A helix-borne arginine marks this site on the mannitol-specific phosphotransferase enzyme IIA component, beside a patch of methionine, leucine and isoleucine. The binder is an antibody Fv. All structures and outcomes here are a model's predictions, not measurements.

Target: MSNVLEPAQIRVGGIASSVEEAIAEAAGILVAAGAVTPEYQGYMLEREKSVSTYMGNLLAIPHGTNEGKDTILDSALSFVRYDAPIDWAGNEVRFVVGIAGKDGGHLEILSKIAIIFSDDDEVQKLLDAPDAEALYALLAEVNEA

Starting design: VH: QVQLQESGPGLVAPSQSLSITCTVSGFSLSKSYVNWVRQPPGKGLEWLGMIKSGGTTNYNSALKSRLSISKDNSKSQVFLKMNSLHTDDTARYYCARELLYLFDYWGQGTTVTVSS VL: DIVLTQSPASLSASVGETVTITCRASGNIGQFLAWYQQKQGKSPQLLVYYVDSLADGVPSRFSGSGSGTQYSLKINSLQPDDFGSYYCQHSSDSTTFGGGTKLEIK

Computed backbone of the complex, before any changes:
């Protein structure tokens, strides 16, 4: 299987200013990567409305409902950093990580993102990274087997 | 592969101290949190405390005065100490890795019996 | 401090039945609720995380749901391997578990 994150799936200056716009931005990246069909966005919005995907540490992890599983073509993630925080259910979010997990791959991908976001020093490096190449280098372990 | 393994004394007398070591492999303690959980015979799970990647600890408020958690990143070991043991402290003791509020890997646990 | 109230404490059911276990939180916990399965003599294992996501290898007959303070684990078409104990869990700076549900063969 190919990598779940490629540099084209990283955006340093996200343009969204709301939760719904940020989910649309994340879904658009996943569509462009060929990982999901356009319908996945609606399932991501539905899941966020059910219970917020805010994770703490400036992070949200929008993903689709189980009913949307057939819109996932390959496992992938998108990574968007926002210069201005998004108000995400009353919380500040600077990082939106869209997740598409095809059978058996979701928790392993999430655990590698979780390692990075469990470390305040690593989160600060993600905030300070000057470009997508620097972000990709900090995130490259998500592609390790 | 991620693994955790607890090692403890087995049998301890009341009023003494308990020391348990959690040895980990397949991940770095400098980038992960480790939690301690116990389970008395026939009963449910009770959280004891945790140590963060940077070394900060949080404890179950009911047990805090008797607990100490520490680690040695270079040895890949996390340590649980509990003072002033009672027979009610008889339990299986687990360590578990925490990532983003999930205990995704657990050790097999070690049984500690507190008895005269 | 969050308290999780899990019900029922025990449940008897036959293979092929559908059961639901509930977990009520004393305050809003959002998506920070997980379910663990513990088979007799074994360590707990992550079953469902962030309310409704299945851990790797967990059959689709398991499902989680809920929000705010009310959460459920549903097991459709029980199999012999599903009998054991189930715990809900909330984690933040501290962690709490529900009291557990022992699921027994009828």
């Amino acid at each position: 299987m190919s990598n779940v994150l490629e540099p084209a799936q990283i955006r340093v200056g996200g343009i969204a200013s709301s939760v719904e716009e940020a989910i649309a931005e994340a879904a658009g990246i996943l569509v462009a990567a060929g990982a999901v069909t356009p319908e996945y966005q609606g399932y991501m919005l539905e899941r966020e409305k059910s219970v917020s995907t805010y994770m703490g540490n400036l992070l949200a992890i929008p993903h689709g409902t189980n009913e949307g599983k057939d819109t996932i073509l390959d496992s992938a993630l998108s990574f968007v950093r926002y210069d201005a925080p998004i108000d995400w259910a009353g919380n500040e979010v600077r990082f939106v990580v869209g997740i598409a997990g095809k059978d058996g791959g979701h928790l392993e991908i999430l655990s590698k993102i979780a390692i990075i976001f469990s470390d305040d020093d690593e989160v600060q490096k993600l905030l300070d990274a000057p470009d997508a190449e620097a972000l990709y280098a900090l995130l490259a372990e998500v592609n390790e087997a | 592969q991620v693994q955790l393994q607890e090692s403890g004394p087995g049998l301890v007398a009341p009023s003494q101290s308990l020391s348990i070591t959690c040895t980990v492999s397949g991940f770095s303690l400098s980038k992960s949190y480790v939690n301690w959980v116990r389970q008395p015979p026939g009963k449910g799970l009770e959280w004891l405390g945790m140590i963060k990647s940077g070394g900060t600890t949080n404890y179950n408020s009911a047990l805090k005065s008797r607990l100490s958690i520490s680690k040695d990143n270079s040895k890949s070991q996390v340590f649980l100490k509990m003072n002033s043991l009672h027979t009610d402290d008889t339990a299986r003791y687990y360590c578990a890795r925490e990532l983003l509020y999930l205990f995704d890997y657990w050790g097999q646990g070690t049984t500690v019996t507190v008895s005269s | 401090d969050i308290v999780l109230t899990q019900s029922p404490a025990s449940l008897s059911a036959s293979v092929g039945e559908t059961v639901t276990i509930t977990c009520r939180a004393s305050g809003n916990i959002g998506q920070f609720l997980a379910w663990y399965q513990q088979k007799q003599g074994k360590s707990p294992q992550l079953l469902v995380y962030y309310v409704d996501s299945l851990a790797d290898g967990v059959p689709s007959r398991f499902s989680g749901s809920g929000s705010g303070t009310q959460y459920s684990l549903k097991i459709n078409s029980l199999q012999p391997d599903d009998f054991g104990s189930y715990y809900c869990q909330h984690s933040s700076d501290s962690t709490t578990f529900g009291g557990g549900t022992k699921l027994e063969i009828k």

Numbering runs sequentially along each chain. Binder residues carry VH or VL; the others are the target's. Initially, VL Gln31, Tyr50 and Asp52 meet Arg47, VH Leu99 and Leu100 lie against the helix around Ala114, and VH Tyr33 touches Ser118. Each step is compared with the template, the best design so far.

## Step 1

VH D104Y with VL Y50G and D52Q lowers predicted affinity. VL Gly50 keeps the backbone hydrogen bond to Arg47 but has no ring to cover Met55, Ile61 and Leu110. VL Gln52 gains a hydrogen bond to Ser50 and loses the Arg47 salt bridge. These losses probably outweigh VH Tyr104's new contact with Leu107.

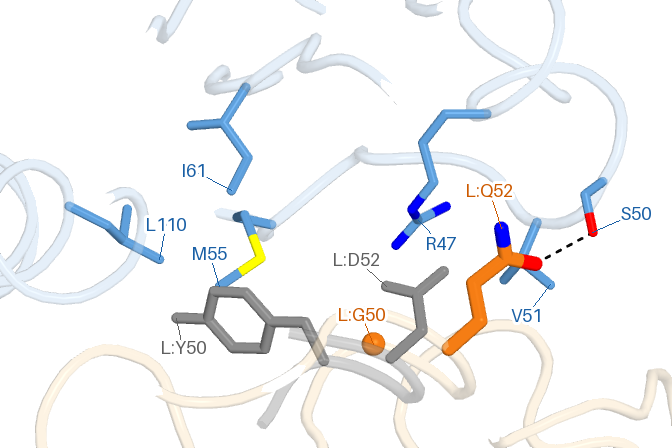
VL Y50G and D52Q near Arg47, Met55 and Ile61, with old side chains gray, new ones orange and target residues blue. Each close-up shows one of several predicted models, with close polar atoms joined by dashes; the discussion ignores those that don't recur across predictions.

## Step 2

VH S28I, Y33W and G54K make binding more likely, by the model. In CDR-H2, VH Lys54 forms salt bridges with Asp119 and Asp121, which glycine could not reach, plausibly explaining the gain. VH Trp33 still rests on Ser118, without tyrosine's hydrogen bond, and VH Ile28 makes no lasting contact. All three swaps enter the template.

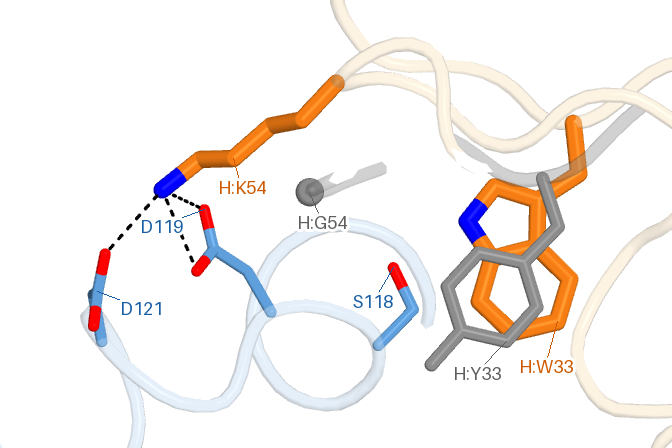
VH Y33W and G54K beside Ser118, Asp119 and Asp121.

## Step 3

With VH D104P and VL Y50R, predicted affinity falls sharply. The model cannot place the binder reliably, leaving no contacts to compare. Arginine may be unwelcome both near Arg47 and on the nonpolar patch VL Tyr50 covered, while proline could distort CDR-H3.

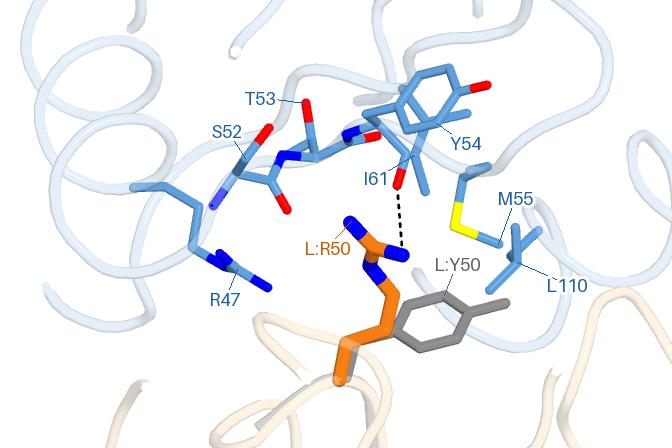
VL Y50R with Arg47, Met55, Ile61 and Leu110.

## Step 4

VH L100M with VL Y49L and D52Y is much less likely to bind, by the model. VH Met100 trades Leu110 for Phe117 and Ser118. VL Leu49 loses a hydrogen bond to the Leu107 backbone, and VL Tyr52 cannot form the Arg47 salt bridge. VH Lys31 also leaves Ile115 and Glu141, so several losses may contribute.

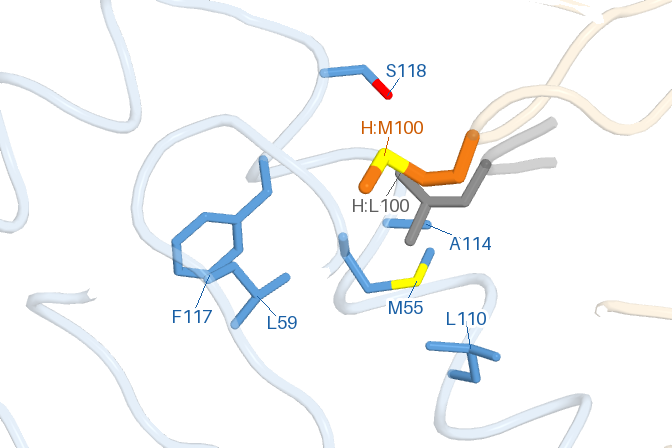
VH L100M among Met55, Leu110, Ala114, Phe117 and Ser118.

## Step 5

Combining VH W33L with VL D52W and D56Q gives far lower predicted affinity. The smaller VH Leu33 only grazes Ser118, and VL position 56 stays peripheral. VL Trp52 lies against Arg47 without a salt bridge, suggesting that bulk cannot replace charge here.

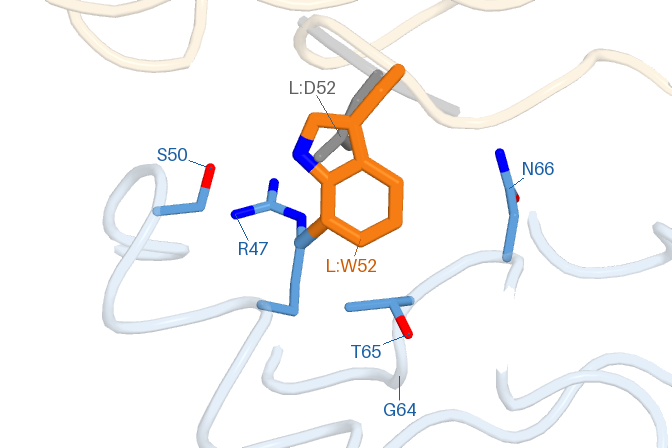
VL D52W near Arg47 and Asn66.

## Step 6

After VH L100M and VL Q31Y and F32M, the model finds binding far less likely. No dependable pose emerges. The swaps alter two side chains resting on Met55 and remove the glutamine that hydrogen-bonds to Arg47 and the Thr53 and Tyr54 backbone, but their effects cannot be separated.

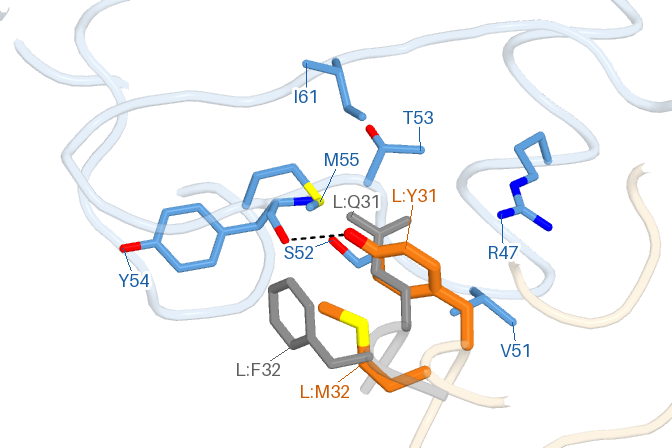
VL Q31Y and F32M near Arg47, Tyr54 and Met55.

## Step 7

VH L100D and VL D56I cut predicted affinity steeply. The pose is too uncertain to read. VH Leu100 sat among Met55, Leu110 and Ala114, where a carboxylate would probably shed water without finding a partner.

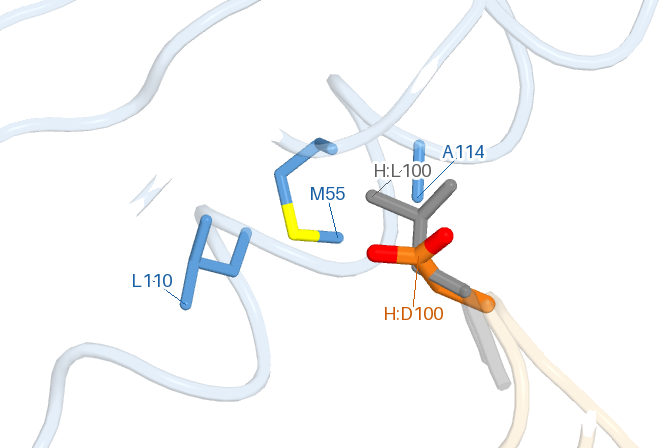
VH L100D with Met55, Leu110 and Ala114.

## Step 8

VH T56E and VL S53D raise predicted affinity. VL Ser53 only brushed His63 and Asn66; aspartate makes a second salt bridge to Arg47 and both packs against and hydrogen-bonds to His63. VL Asp52 now bonds to Ser50 instead of Asn66, and VL Gln31 releases Arg47. VH Glu56 has no steady partner, so the aspartate is the likelier cause. Both swaps join the template.

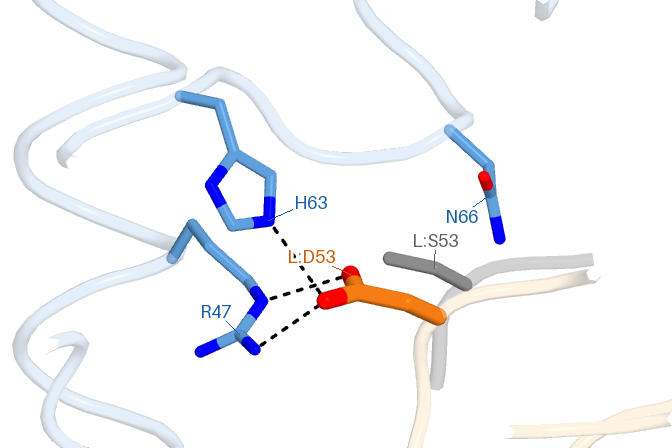
VL S53D beside Arg47, His63 and Asn66.

## Step 9

VH I28L and K54G with VL D53N leave binding less likely, by the model. VH Gly54 abandons Asp119 and Asp121, while VL Asn53 keeps the His63 hydrogen bond but loses the Arg47 salt bridge. VH Leu28 stays out of contact. Either lost charge could account for the decline.

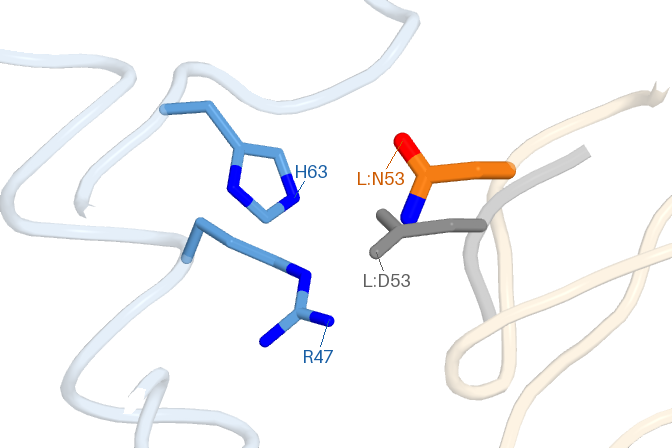
VL D53N next to Arg47 and His63.

## Step 10

Predicted affinity for VH L99Y and L100Y with VL F32L is much lower. VH Tyr99 exchanges Ala114 for Ile115, and VH Tyr100 adds Leu59, but VL Leu32 falls short of Met55. The rings may crowd CDR-H3, or the lost methionine contact may dominate.

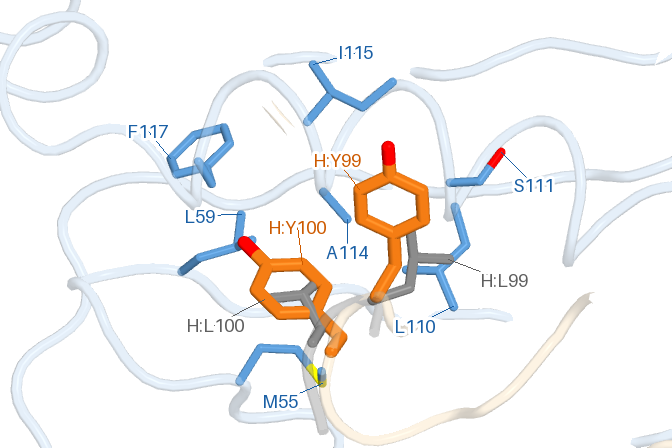
VH L99Y and L100Y near Met55, Leu59, Ala114 and Ile115.

## Step 11

VL D53N and S94T reduce predicted affinity. VL position 94 has no stable target contact before or after, so this nearly isolates VL position 53. Asparagine again keeps the His63 hydrogen bond and loses the Arg47 salt bridge. With so similar a shape, the missing charge is the probable reason.

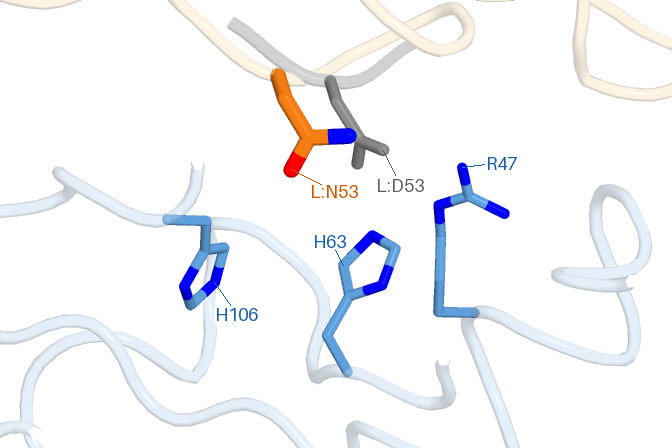
VL D53N with Arg47, His63 and His106.

## Step 12

VH S30A, S53N and L99I produce a design more likely to bind, by the model. VH Ser53 scarcely reached Ser118, whereas the longer asparagine hydrogen-bonds to Asp119. VH Ile99 keeps Ser111 but leaves Ala114, and VH Ala30 has no regular contact. The new bond may explain the gain, though it is not tested alone. The template takes all three.

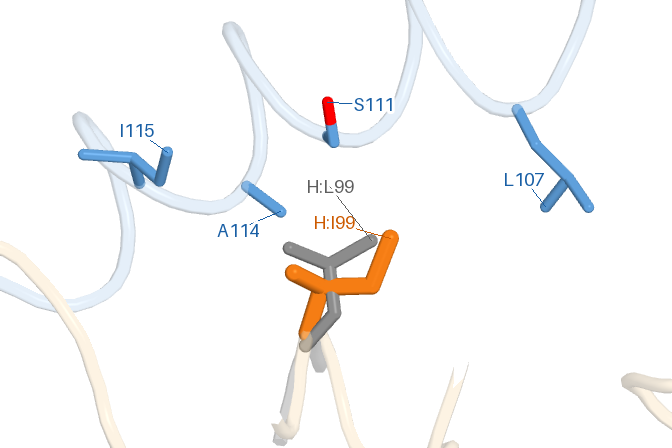
VH L99I beside Ser111, Ala114 and Ile115.

## Step 13

Swapping in VH K54A and L100M with VL Y50K sends predicted affinity far down. VH Ala54 loses both salt bridges. VL Lys50 leaves Arg47, Met55 and Ile61 for Thr53 and the Tyr54 backbone, and VL Phe32 also loses Met55. VH Met100 adds Leu110, apparently too little to compensate.

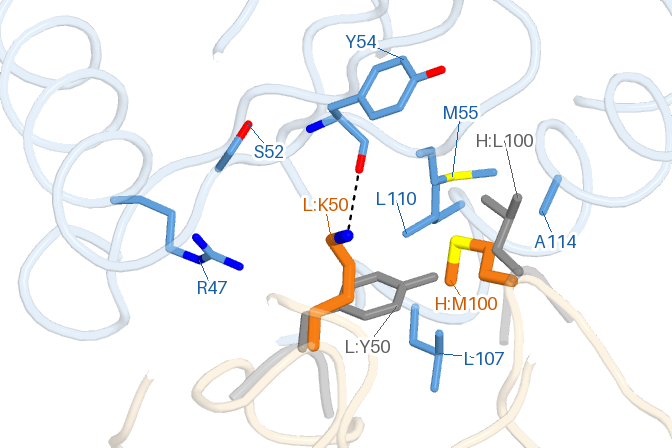
VL Y50K and VH L100M near Arg47, Met55 and Leu110.

## Step 14

By the model, VH D104E with VL D52N and D53G is far less likely to bind. Both salt bridges to Arg47 disappear: VL Asn52 offers a neutral hydrogen bond instead, and VL Gly53 also loses His63. VH Glu104 reaches Leu107, but the missing CDR-L2 charges probably matter more.

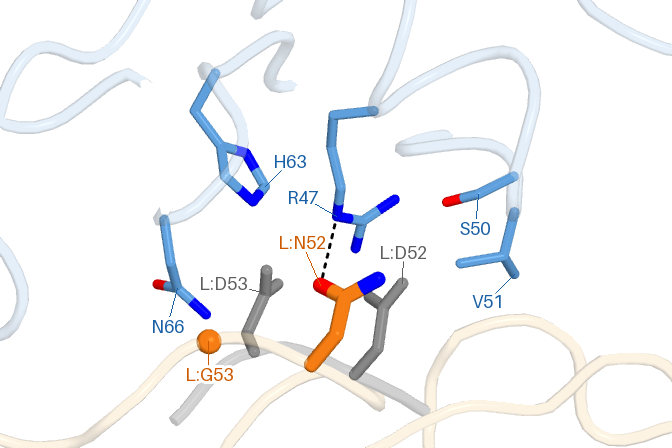
VL D52N and D53G near Arg47, Ser50 and His63.

## Step 15

VH R97Y and VL Q31M bring a large drop in predicted affinity. VL Met31 lies on Val51, Thr53 and Met55 but lacks glutamine's bond to the Tyr54 backbone. VH Asn53 also loses Asp119. VH Arg97 hardly touched the target, so any role it has may be in shaping CDR-H3.

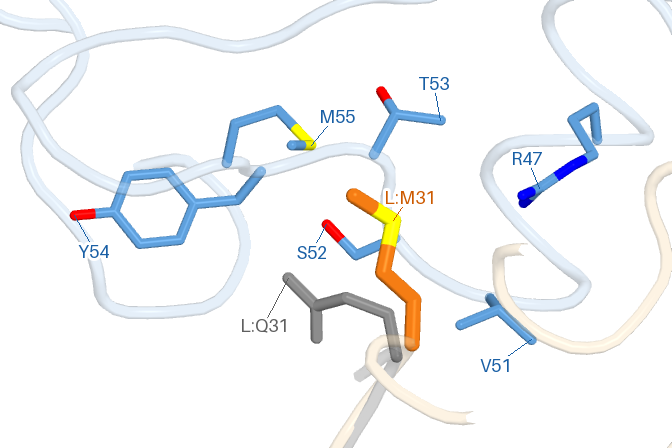
VL Q31M among Val51, Thr53, Tyr54 and Met55.

## Step 16

With VH L100Q and VL F32P, binding becomes much less likely in the model. VH Gln100 still meets Met55 and Ala114, but brings a polar amide to a greasy surface. VL Pro32 loses Met55 and may bend CDR-L1.

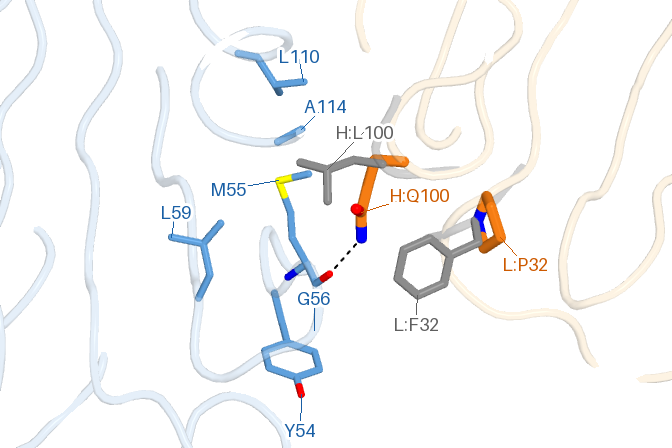
VH L100Q and VL F32P around Met55 and Ala114.

## Step 17

VH I99F and VL D56F lower predicted affinity greatly. VH Phe99 adds Leu107, Leu110 and Ala114 to isoleucine's contact with Ser111, while VL Phe56 only skims Asp103 and Gly104. The contacts do not explain the drop.

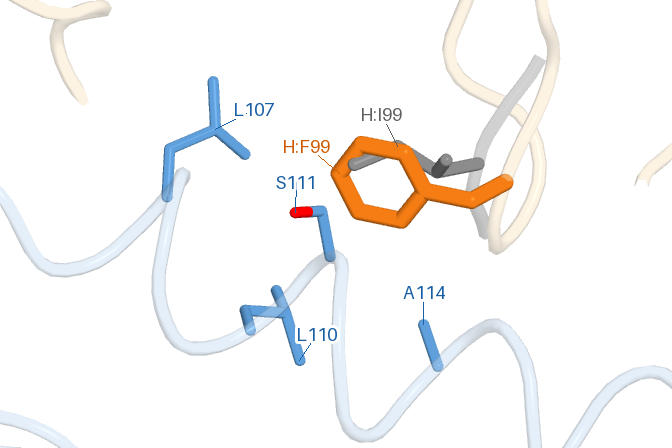
VH I99F against Leu107, Leu110, Ser111 and Ala114.

## What the predictions favor

The best design comes from step 12 and carries VH S28I, S30A, Y33W, S53N, G54K, T56E and L99I with VL S53D. Its predicted affinity is far higher than the starting design's, and the model is confident in its interface.

Final design: VH: QVQLQESGPGLVAPSQSLSITCTVSGFILAKSWVNWVRQPPGKGLEWLGMIKNKGETNYNSALKSRLSISKDNSKSQVFLKMNSLHTDDTARYYCAREILYLFDYWGQGTTVTVSS VL: DIVLTQSPASLSASVGETVTITCRASGNIGQFLAWYQQKQGKSPQLLVYYVDDLADGVPSRFSGSGSGTQYSLKINSLQPDDFGSYYCQHSSDSTTFGGGTKLEIK

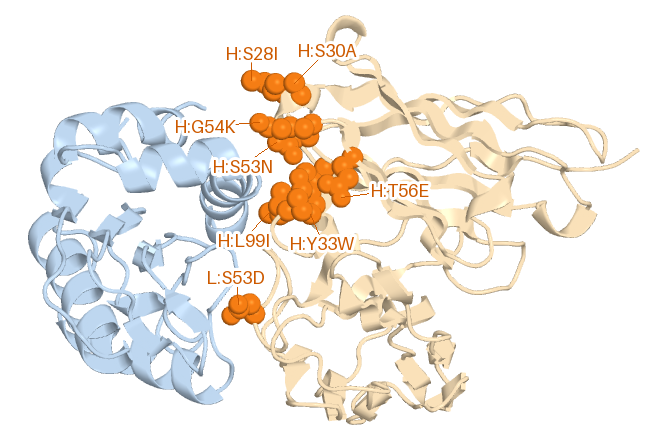
The final complex, with the target pale blue, the binder pale orange and changed side chains as orange spheres.

The predictions favor complementary charges on either side of a nonpolar center. Arg47 suits aspartates at VL positions 52 and 53, the latter also engaging His63. Asp119 and Asp121 suit VH Lys54, supported by VH Asn53. Between them, VL Tyr50, VL Phe32 and VH Leu100 cover Met55, while VL Gln31 bonds to the Tyr54 backbone. VL Tyr49 rests on Leu107, VH Trp33 on Ser118, and VH Lys31 on Ile115 and Glu141.

The model argues against neutralizing the paired charges, replacing the rings at VL positions 32 and 50, exchanging VH Leu100, or putting aromatics at VH position 99. Every step combines swaps, so these preferences are inferences, with the charge at VL position 53 the best supported.